The target is a non-specific serine/threonine protein kinase from the Leotiomyceta fungi, possibly just one domain of it. The site combines helical residues, including an exposed tryptophan, with loops bearing aromatic and polar side chains.

Target sequence: MKANPPEIVPKADLEVLDQEITDERGLYRIRAGNRVHYLTIPTTVFDDDTMSKPFLLIPHLPDFPNTNWTRMTIPREEHGALAHTISLDPLPELHFTFHENLVDILLLDKITQLHPGVLEVLYNGWPAIAKYSCFWDFHRIQRENWAYDIFHNDHDKGQALIAPRVLGHLTENGRPIGLLLEKIEGVLVSIKDREKCEKALRILHAEPIRLVHGDVNRYNMIVDANDSNVRLIDFEHAEQYDESKARKEIESLTAELTEETGRGGTVWF

Starting nanobody: DVQLVESGGGLVQPGGSLRLSCAASESISSIKYLAWYRQGPGEQRELVAVIKSSGNAAYADSVKGRFTISRDNAKNMVYLLMSNLRPEDTAVYYCNRYFYNPWGQGTQVTVSS

Backbone model:
């Protein structure tokens, strides 16, 4: 006979996995055991420190029913009591999956967070990259997933690898939210690598792939330590091939490979 | 390049149905993703539905259960069957390859009593 689970999740069992705070509201992805809940809290409800610091926020949250619900909204209460609404509204997900391996993101060991929605994780004892979306620009992960679906099979047909291998799709309680990718060990490209960068882009532009990268810069290209070839990363701006855009990507290489300000999402050092 | 031409738009009353057609100039059997988008007055263009070569489809939340995308590779056609139409479905509808920049003329759908 199983012990009855608690009706309310203890505050000590809550963990903020992600947050995004704008001038108007805070968005929070909160883990409670094997469940994940999404909170929206207007910035008028708590002060800035409380909104931004999970250890200050969690004690102030309403009780979390120990049931399957998806979203909570906590509008401001003038008399000091927190009103809230809970819903079962569906959460956004990838429109399609193409890889048979589905990986529960909650079971991955986080090594570090590289950017919002980008984690380095341990997968089967090896570093990998978890790229996902939860309440940011979900159409970017839809686009990147589409781009990988276009070319991932062609990696096995004798073409040089120009991108990370796809290891699987990330799920949250069965909901596909992202991609698990090979971590490329190596160094960012420089001007000395121009010919290899051009080669990788021309493979991307040519049959059978026919894509443009959409965000060519030195921080989206890595010289692979294992074979010294260039791997392209970050396909969230990818598009179907267009001759003018493809030509501009190639022509931009000299300027982009001498750029040192860290644009494209990579910070100096 | 494959040319895609939309047709079948028109004026329809709320609750009505309409089928949009998209004729391709060449075979679409090798095109992995085909989609319908729409742009309402003063609005941004938005994805309505997308279909893979496998036949699997996905829909915007606003149209789920009311709209059906299909493709007929033998006829080089893509269709959007719209049911239970609402005034907010009024827009120019575009057929395109998913994530492709050039756009056709579209076909106007107007839902009005």
């Amino acid at each position: 006979m199983k012990a009855n689970p608690p009706e309310i999740v203890p505050k000590a069992d809550l963990e903020v996995l992600d947050q995004e705070i704008t001038d108007e509201r805070g968005l929070y992805r909160i883990r409670a055991g094997n469940r994940v809940h999404y909170l929206t809290i207007p910035t008028t409800v708590f002060d800035d420190d409380t909104m931004s610091k999970p250890f200050l926020l969690i004690p102030h949250l309403p009780d979390f029913p120990n049931t399957n619900w998806t979203r909570m909204t906590i509008p401001r209460e003038e008399h000091g009591a927190l009103a809230h609404t809970i819903s079962l509204d569906p959460l956004p997900e990838l429109h399609f999956t193409f890889h048979e391996n589905l990986v529960d993101i909650l079971l991955l060991d986080k090594i570090t967070q590289l950017h919002p929605g980008v984690l380095e994780v341990l997968y089967n004892g090896w570093p990998a990259i978890a790229k996902y979306s939860c309440f940011w620009d979900f159409h970017r992960i839809q686009r990147e997933n589409w781009a990988y679906d276009i070319f991932h099979n062609d990696h096995d047909k004798g073409q040089a690898l120009i991108a990370p291998r796809v290891l699987g799709h990330l799920t949250e309680n069965g909901r596909p939210i992202g991609l698990l990718l090979e971590k490329i060990e190596g160094v960012l490209v420089s001007i000395k690598d121009r010919e290899k960068c051009e080669k990788a882009l021309r493979i991307l532009h040519a049959e059978p792939i026919r894509l443009v990268h959409g965000d060519v810069n030195r921080y989206n290209m890595i010289v692979d330590a294992n074979d010294s070839n260039v791997r392209l990363i970050d396909f969230e701006h990818a598009e179907q091939y267009d001759e003018s855009k493809a030509r501009k990507e190639i022509e931009s290489l000299t300027a982009e490979l001498t750029e040192e300000t860290g644009r494209g999402g990579t910070v100096w050092f | 390049d494959v040319q895609l031409v939309e047709s079948g738009g028109g004026l329809v009353q709320p609750g009505g149905s309409l089928r949009l057609s998209c004729a391709a100039s060449e075979s679409i059997s090798s095109i992995k993703y085909l989609a319908w988008y729409r742009q309402g007055p003063g609005e941004q263009r938005e994805l309505v539905a997308v279909i893979k070569s496998s036949g699997n489809a996905a829909y915007a939340d606003s149209v789920k259960g009311r709209f059906t995308i299909s493709r007929d590779n033998a006829k080089n056609m893509v269709y959007l069957l719209m049911s239970n139409l609402r005034p907010e479905d009024t827009a120019v509808y575009y057929c395109n390859r998913y994530f492709y920049n050039p756009w056709g003329q579209g076909t106007q759908v107007t839902v009005s009593s």

Numbering runs sequentially along each chain, without an antibody scheme. Every structure and binding outcome here is computed, and none comes from experiment. Edits are made to the binder, and each variant is compared with the parent sequence, the best design so far.

## Variant 1

Binder Y100, in CDR3, rests against target Q240. Which way does affinity move with Y100E?

Prediction: Nowhere much; the parent sequence stays. Glutamate still touches Q240, so the ring seems dispensable. Binder R97 and N101 lose their hydrogen bonds to the target at little apparent cost.

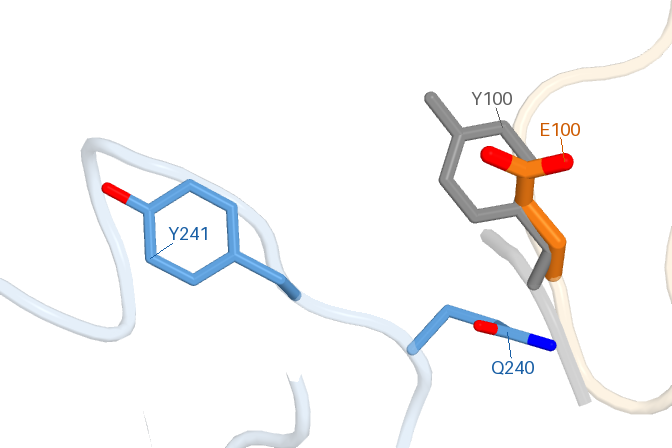
Y100E beside target Q240 and Y241, with the old side chain gray, the new one orange and target residues blue. Only one of the repeated predictions is pictured each time, with dashes for its possible hydrogen bonds; the text counts only contacts that most of the models share.

## Variant 2

Binder F99, in CDR3, lies against target R143 and W146 and makes a backbone-to-backbone hydrogen bond with Q240. If I may ask, does F99P loosen the hold?

Prediction: Yes, greatly. Proline keeps both packing partners but loses the hydrogen bond, plausibly because it has no backbone NH.

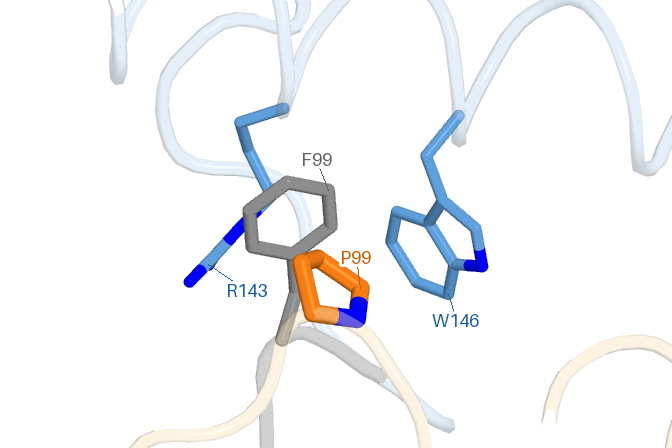
F99P beside target R143 and W146, with the old binder overlaid on the new pose.

## Variant 3

Should F99L, replacing the same ring against target R143 and W146, go into affinity maturation?

Prediction: No; it seems to undermine binding. Leucine touches both residues but also loses the Q240 bond. An aromatic ring may seat this backbone better.

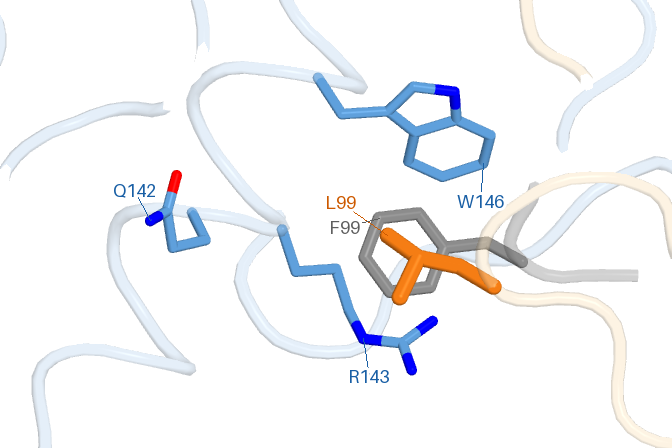
F99L beside target Q142, R143 and W146.

## Variant 4

Binder Y33, in CDR1, contacts target F96, W146, D149 and I150, hydrogen-bonding to D149. Binder A57, in CDR2, grazes F96. Do Y33H and A57W improve binding?

Prediction: No, they make it worse. Histidine keeps tyrosine's contacts, while tryptophan only brushes target H95. Losing binder K32's salt bridge to D149 and R97's bond to Q240 may contribute.

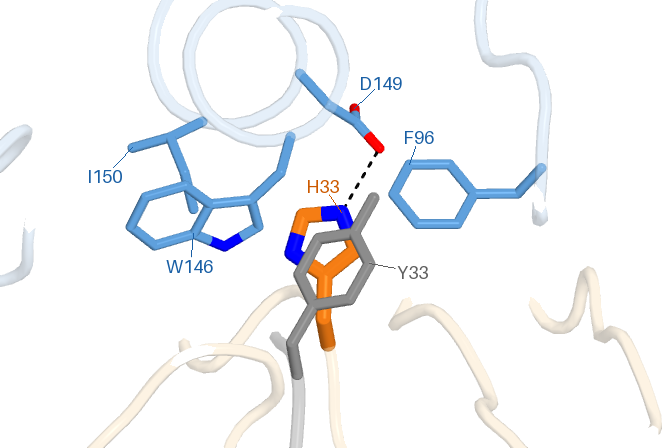
Y33H among target F96, W146, D149 and I150.

## Variant 5

Binder Y98, in CDR3, leans on target W146, and its backbone bonds to Q240. Which way does affinity move with Y98E?

Prediction: Upward, and this becomes the parent sequence. Glutamate keeps both contacts, and binder F99 now reaches target E239. The loop may settle better, since no new salt bridge explains the gain.

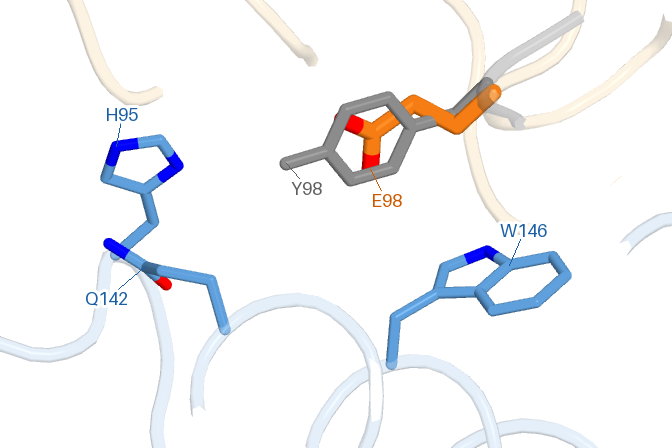
Y98E near target H95, Q142 and W146.

## Variant 6

Binder K32, in CDR1, touches target I150 and holds D149 by a salt bridge and a bond to its backbone. Binder R97, in CDR3, hydrogen-bonds to Q240. Might K32H with R97T loosen the hold?

Prediction: Yes, severely, and no reliable pose emerges. Removing two long, positive side chains may cost anchors, but their effects cannot be separated.

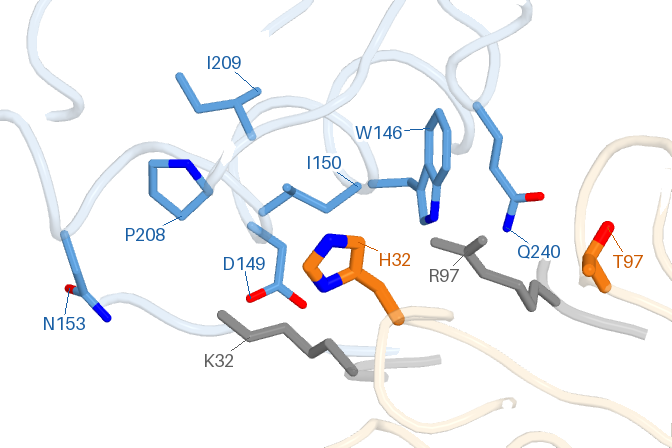
K32H and R97T near target W146, D149, I150 and Q240.

## Variant 7

Binder E98 contacts target W146 and, through its backbone, Q240. Should E98D go into affinity maturation?

Prediction: No; it seems to undermine binding badly, leaving the pose uncertain. Charge alone is evidently insufficient, and glutamate's extra methylene may matter for packing or loop shape.

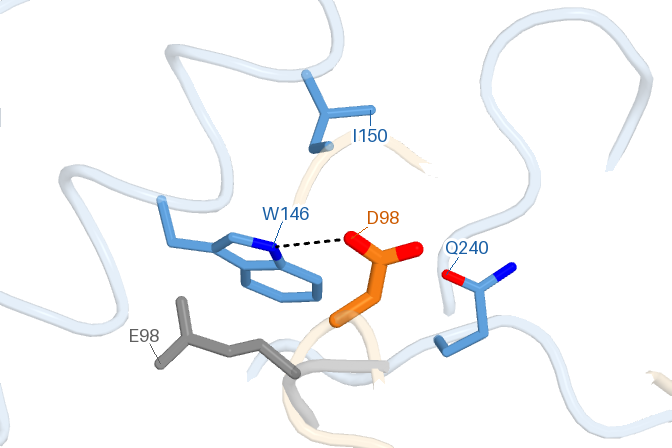
E98D near target W146, I150 and Q240.

## Variant 8

Binder Y33 spans target F96, W146, D149 and I150, while R97 bonds to Q240. Do Y33N and R97S improve binding?

Prediction: No, they make it far worse. Asparagine retains only W146, serine hardly reaches Q240, and binder K32 loses its bonds to D149. Polar links thus fail on both sides of the site, a likely cause.

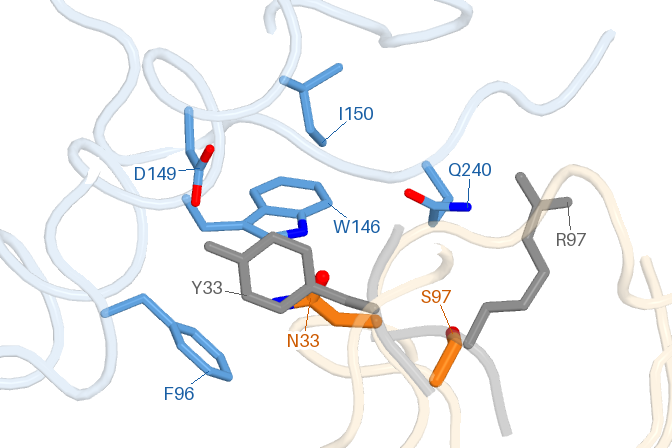
Y33N and R97S with target F96, W146, D149, I150 and Q240.

## Variant 9

Binder N56, in CDR2, touches target F96, and E98 meets W146 and Q240. Which way does affinity move with N56K and E98Y?

Prediction: Downward. Both positions keep their partners, but binder F99 loses target E239. This mirrors variant 5 and points to the reversion, though lysine may contribute.

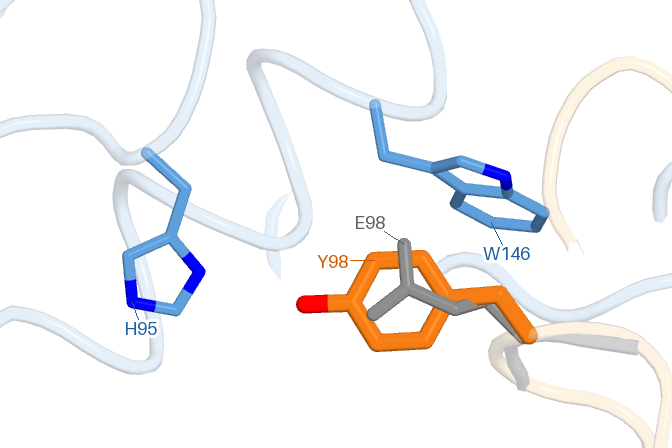
E98Y near target H95 and W146.

## Variant 10

Binder Y33 hydrogen-bonds to target D149 and shares F96 with binder N56. May I ask whether Y33F and N56Q loosen the hold?

Prediction: No, it becomes firmer, and both edits enter the parent sequence. Phenylalanine keeps all the packing without the hydrogen bond, and glutamine stays on F96. The hydroxyl appears unnecessary, but the contacts do not explain the gain.

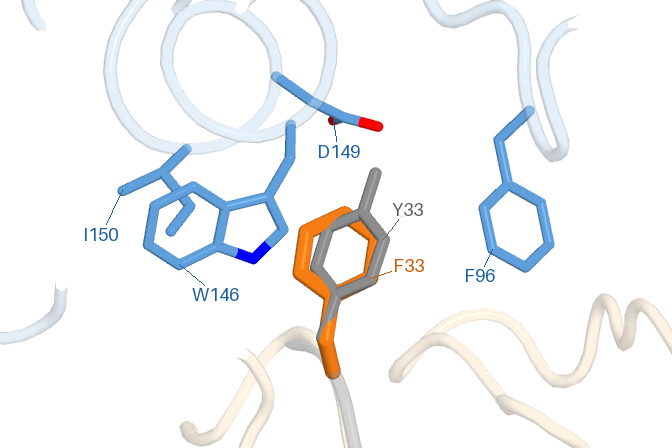
Y33F among target F96, W146, D149 and I150.

## Variant 11

Binder K32 bonds to target D149's backbone and touches I150, while A57 skims F96. Should K32R and A57N go into affinity maturation?

Prediction: No; they seem to undermine binding. Arginine bonds instead to I150's backbone and pairs with target D154, while asparagine remains peripheral. The new salt bridge may be a poor trade for D149.

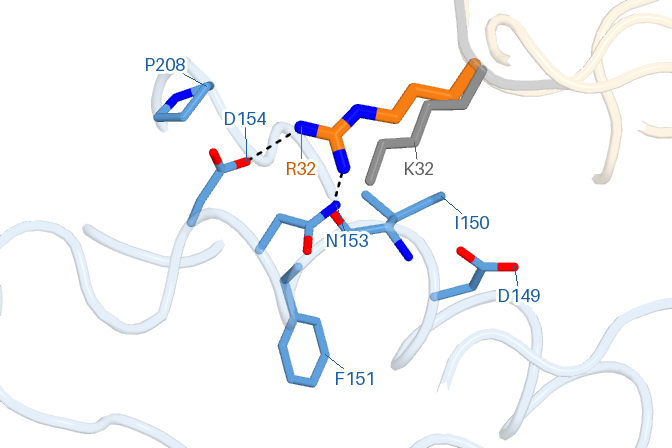
K32R near target D149, I150 and D154.

## Variant 12

Binder F33 covers target F96, W146, D149 and I150; A58, in CDR2, touches H95 and F96; and R97 bonds to Q240. Do F33M, A58R and R97L improve binding?

Prediction: No, they make it much worse. Methionine drops I150, while R58 gains a salt bridge to target E93 and bonds to the L94 and H95 backbone. Leucine touches Q240 without bonding, and binder E98 loses its bond there too, perhaps outweighing those gains.

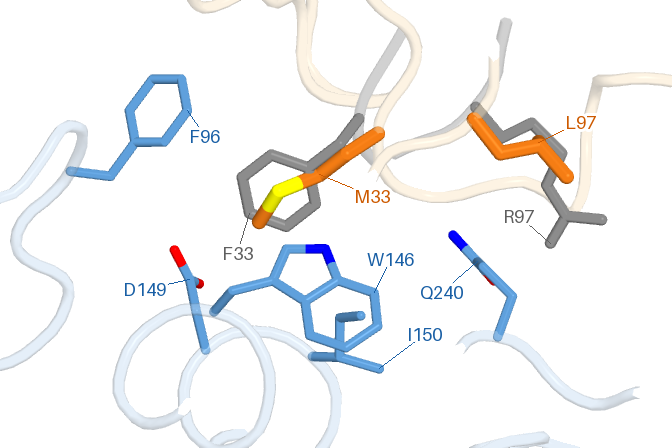
F33M and R97L with target F96, W146, D149, I150 and Q240.

## Variant 13

Binder E98 meets target W146 and Q240, and N101, in CDR3, hydrogen-bonds to E239. Which way does affinity move with E98V and N101Q?

Prediction: Downward. Valine keeps glutamate's contacts, but glutamine only grazes target E239 and K245, and binder R97's bond disappears. Similar bond losses were tolerated in variant 1, so they may not be the whole reason.

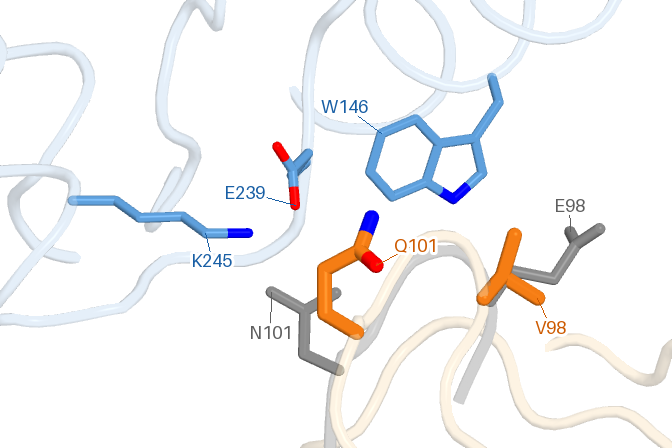
E98V and N101Q near target W146, E239 and K245.

## Variant 14

Binder F33 sits against target F96, W146, D149 and I150. In CDR2, S54 has no lasting contact and A57 skims F96. Might F33Y, S54D and A57T loosen the hold?

Prediction: No, it is about the same, and the parent sequence stays. Tyrosine regains the D149 bond, binder E98 slips off W146, and positions 54 and 57 remain peripheral. Again the hydroxyl seems to offer little.

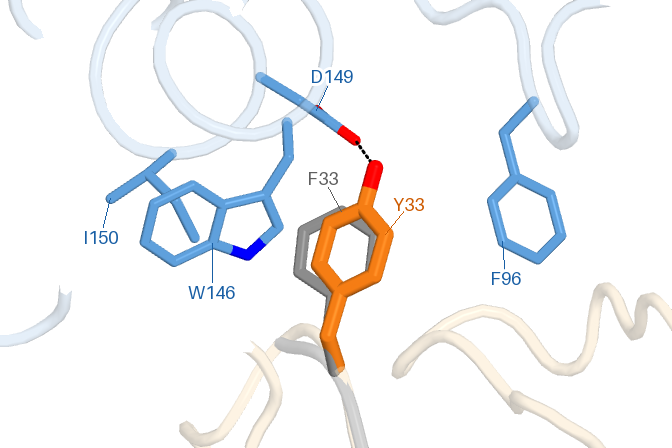
F33Y among target F96, W146, D149 and I150.

## Variant 15

Binder F33 has those same four partners; K52, in CDR2, touches target F96 and forms a salt bridge with D149; and F99 meets R143, W146, E239 and Q240. Should F33T, K52N and F99Y go into affinity maturation?

Prediction: Yes; together they seem to boost binding, and all join the parent sequence. Threonine and asparagine keep only F96, tyrosine preserves phenylalanine's contacts, and binder V50 gains target H95. Smaller side chains may let this face settle differently, but no single edit can be credited.

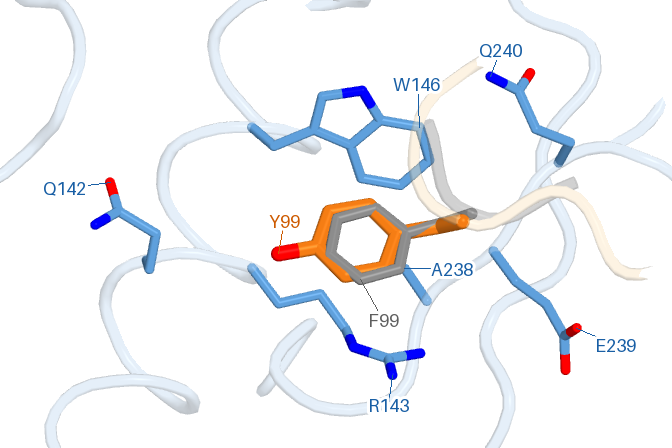
F99Y beside target R143, W146, E239 and Q240.

## Variant 16

Binder V50, in CDR2, nestles against target H95 and F96. Does V50I improve binding?

Prediction: No, it makes it worse. The pose shifts, and binder positions 50, 52 and 56 lose F96 despite new contacts elsewhere. The extra carbon probably crowds a snug fit.

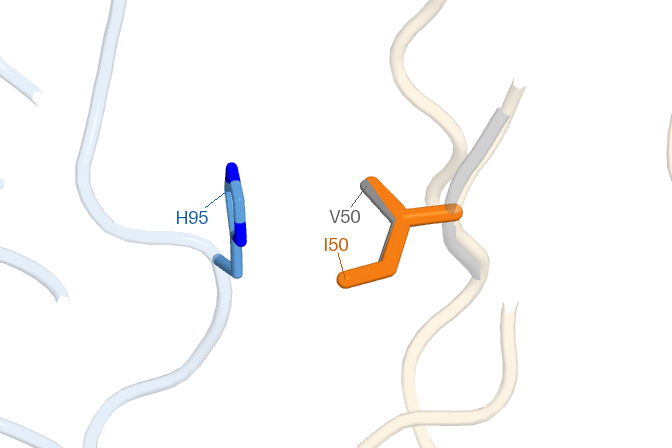
V50I beside target H95, with the old binder overlaid on the new pose.

## Variant 17

Binder R97 hydrogen-bonds to target Q240. Which way does affinity move with R97N?

Prediction: Sharply downward. Asparagine scarcely reaches Q240, binder E98 loses its bond there, and Y99 and N101 lose target E239. Arginine probably supports the whole loop, consistent with the large drop in every variant replacing it.

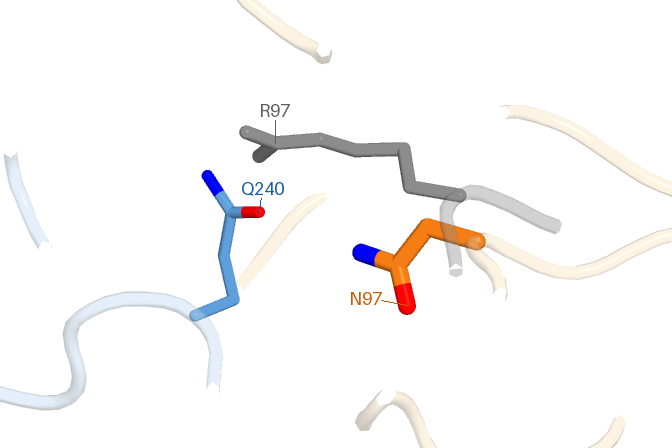
R97N beside target Q240.

## What the target wants

Variant 15 is the best overall, predicted to bind far better than the start. It carries Y33T, K52N, N56Q, Y98E and F99Y.

Final sequence: DVQLVESGGGLVQPGGSLRLSCAASESISSIKTLAWYRQGPGEQRELVAVINSSGQAAYADSVKGRFTISRDNAKNMVYLLMSNLRPEDTAVYYCNREYYNPWGQGTQVTVSS

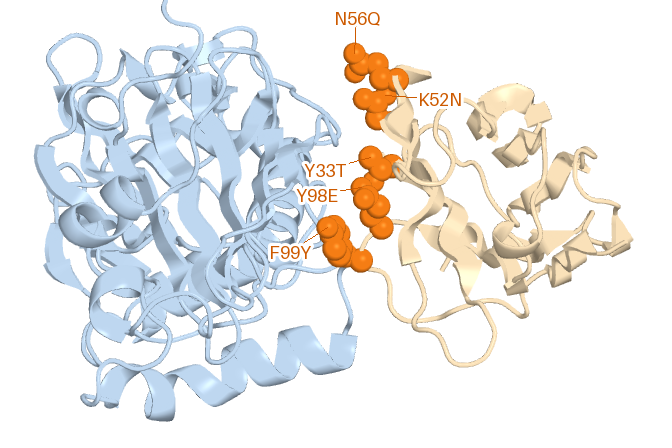
The final complex, with the target pale blue, the binder pale orange and changed side chains as orange spheres.

The predictions favor a binder whose CDR3 lies along target R143, W146, E239 and Q240. That means arginine at 97, glutamate at 98, and an aromatic residue at 99 with its backbone bonded to Q240. Position 100 tolerates glutamate, and the best design retains N101 against target E239.

Across the site, they favor binder K32 near target D149 and a compact valine at 50 against target H95 and F96. Binder T33, N52 and Q56 also meet F96, though each is supported only in combination with other edits.

They argue against replacing R97, shortening E98 to aspartate, putting proline or leucine at 99, or enlarging V50. Added salt bridges do not by themselves ensure better predicted binding.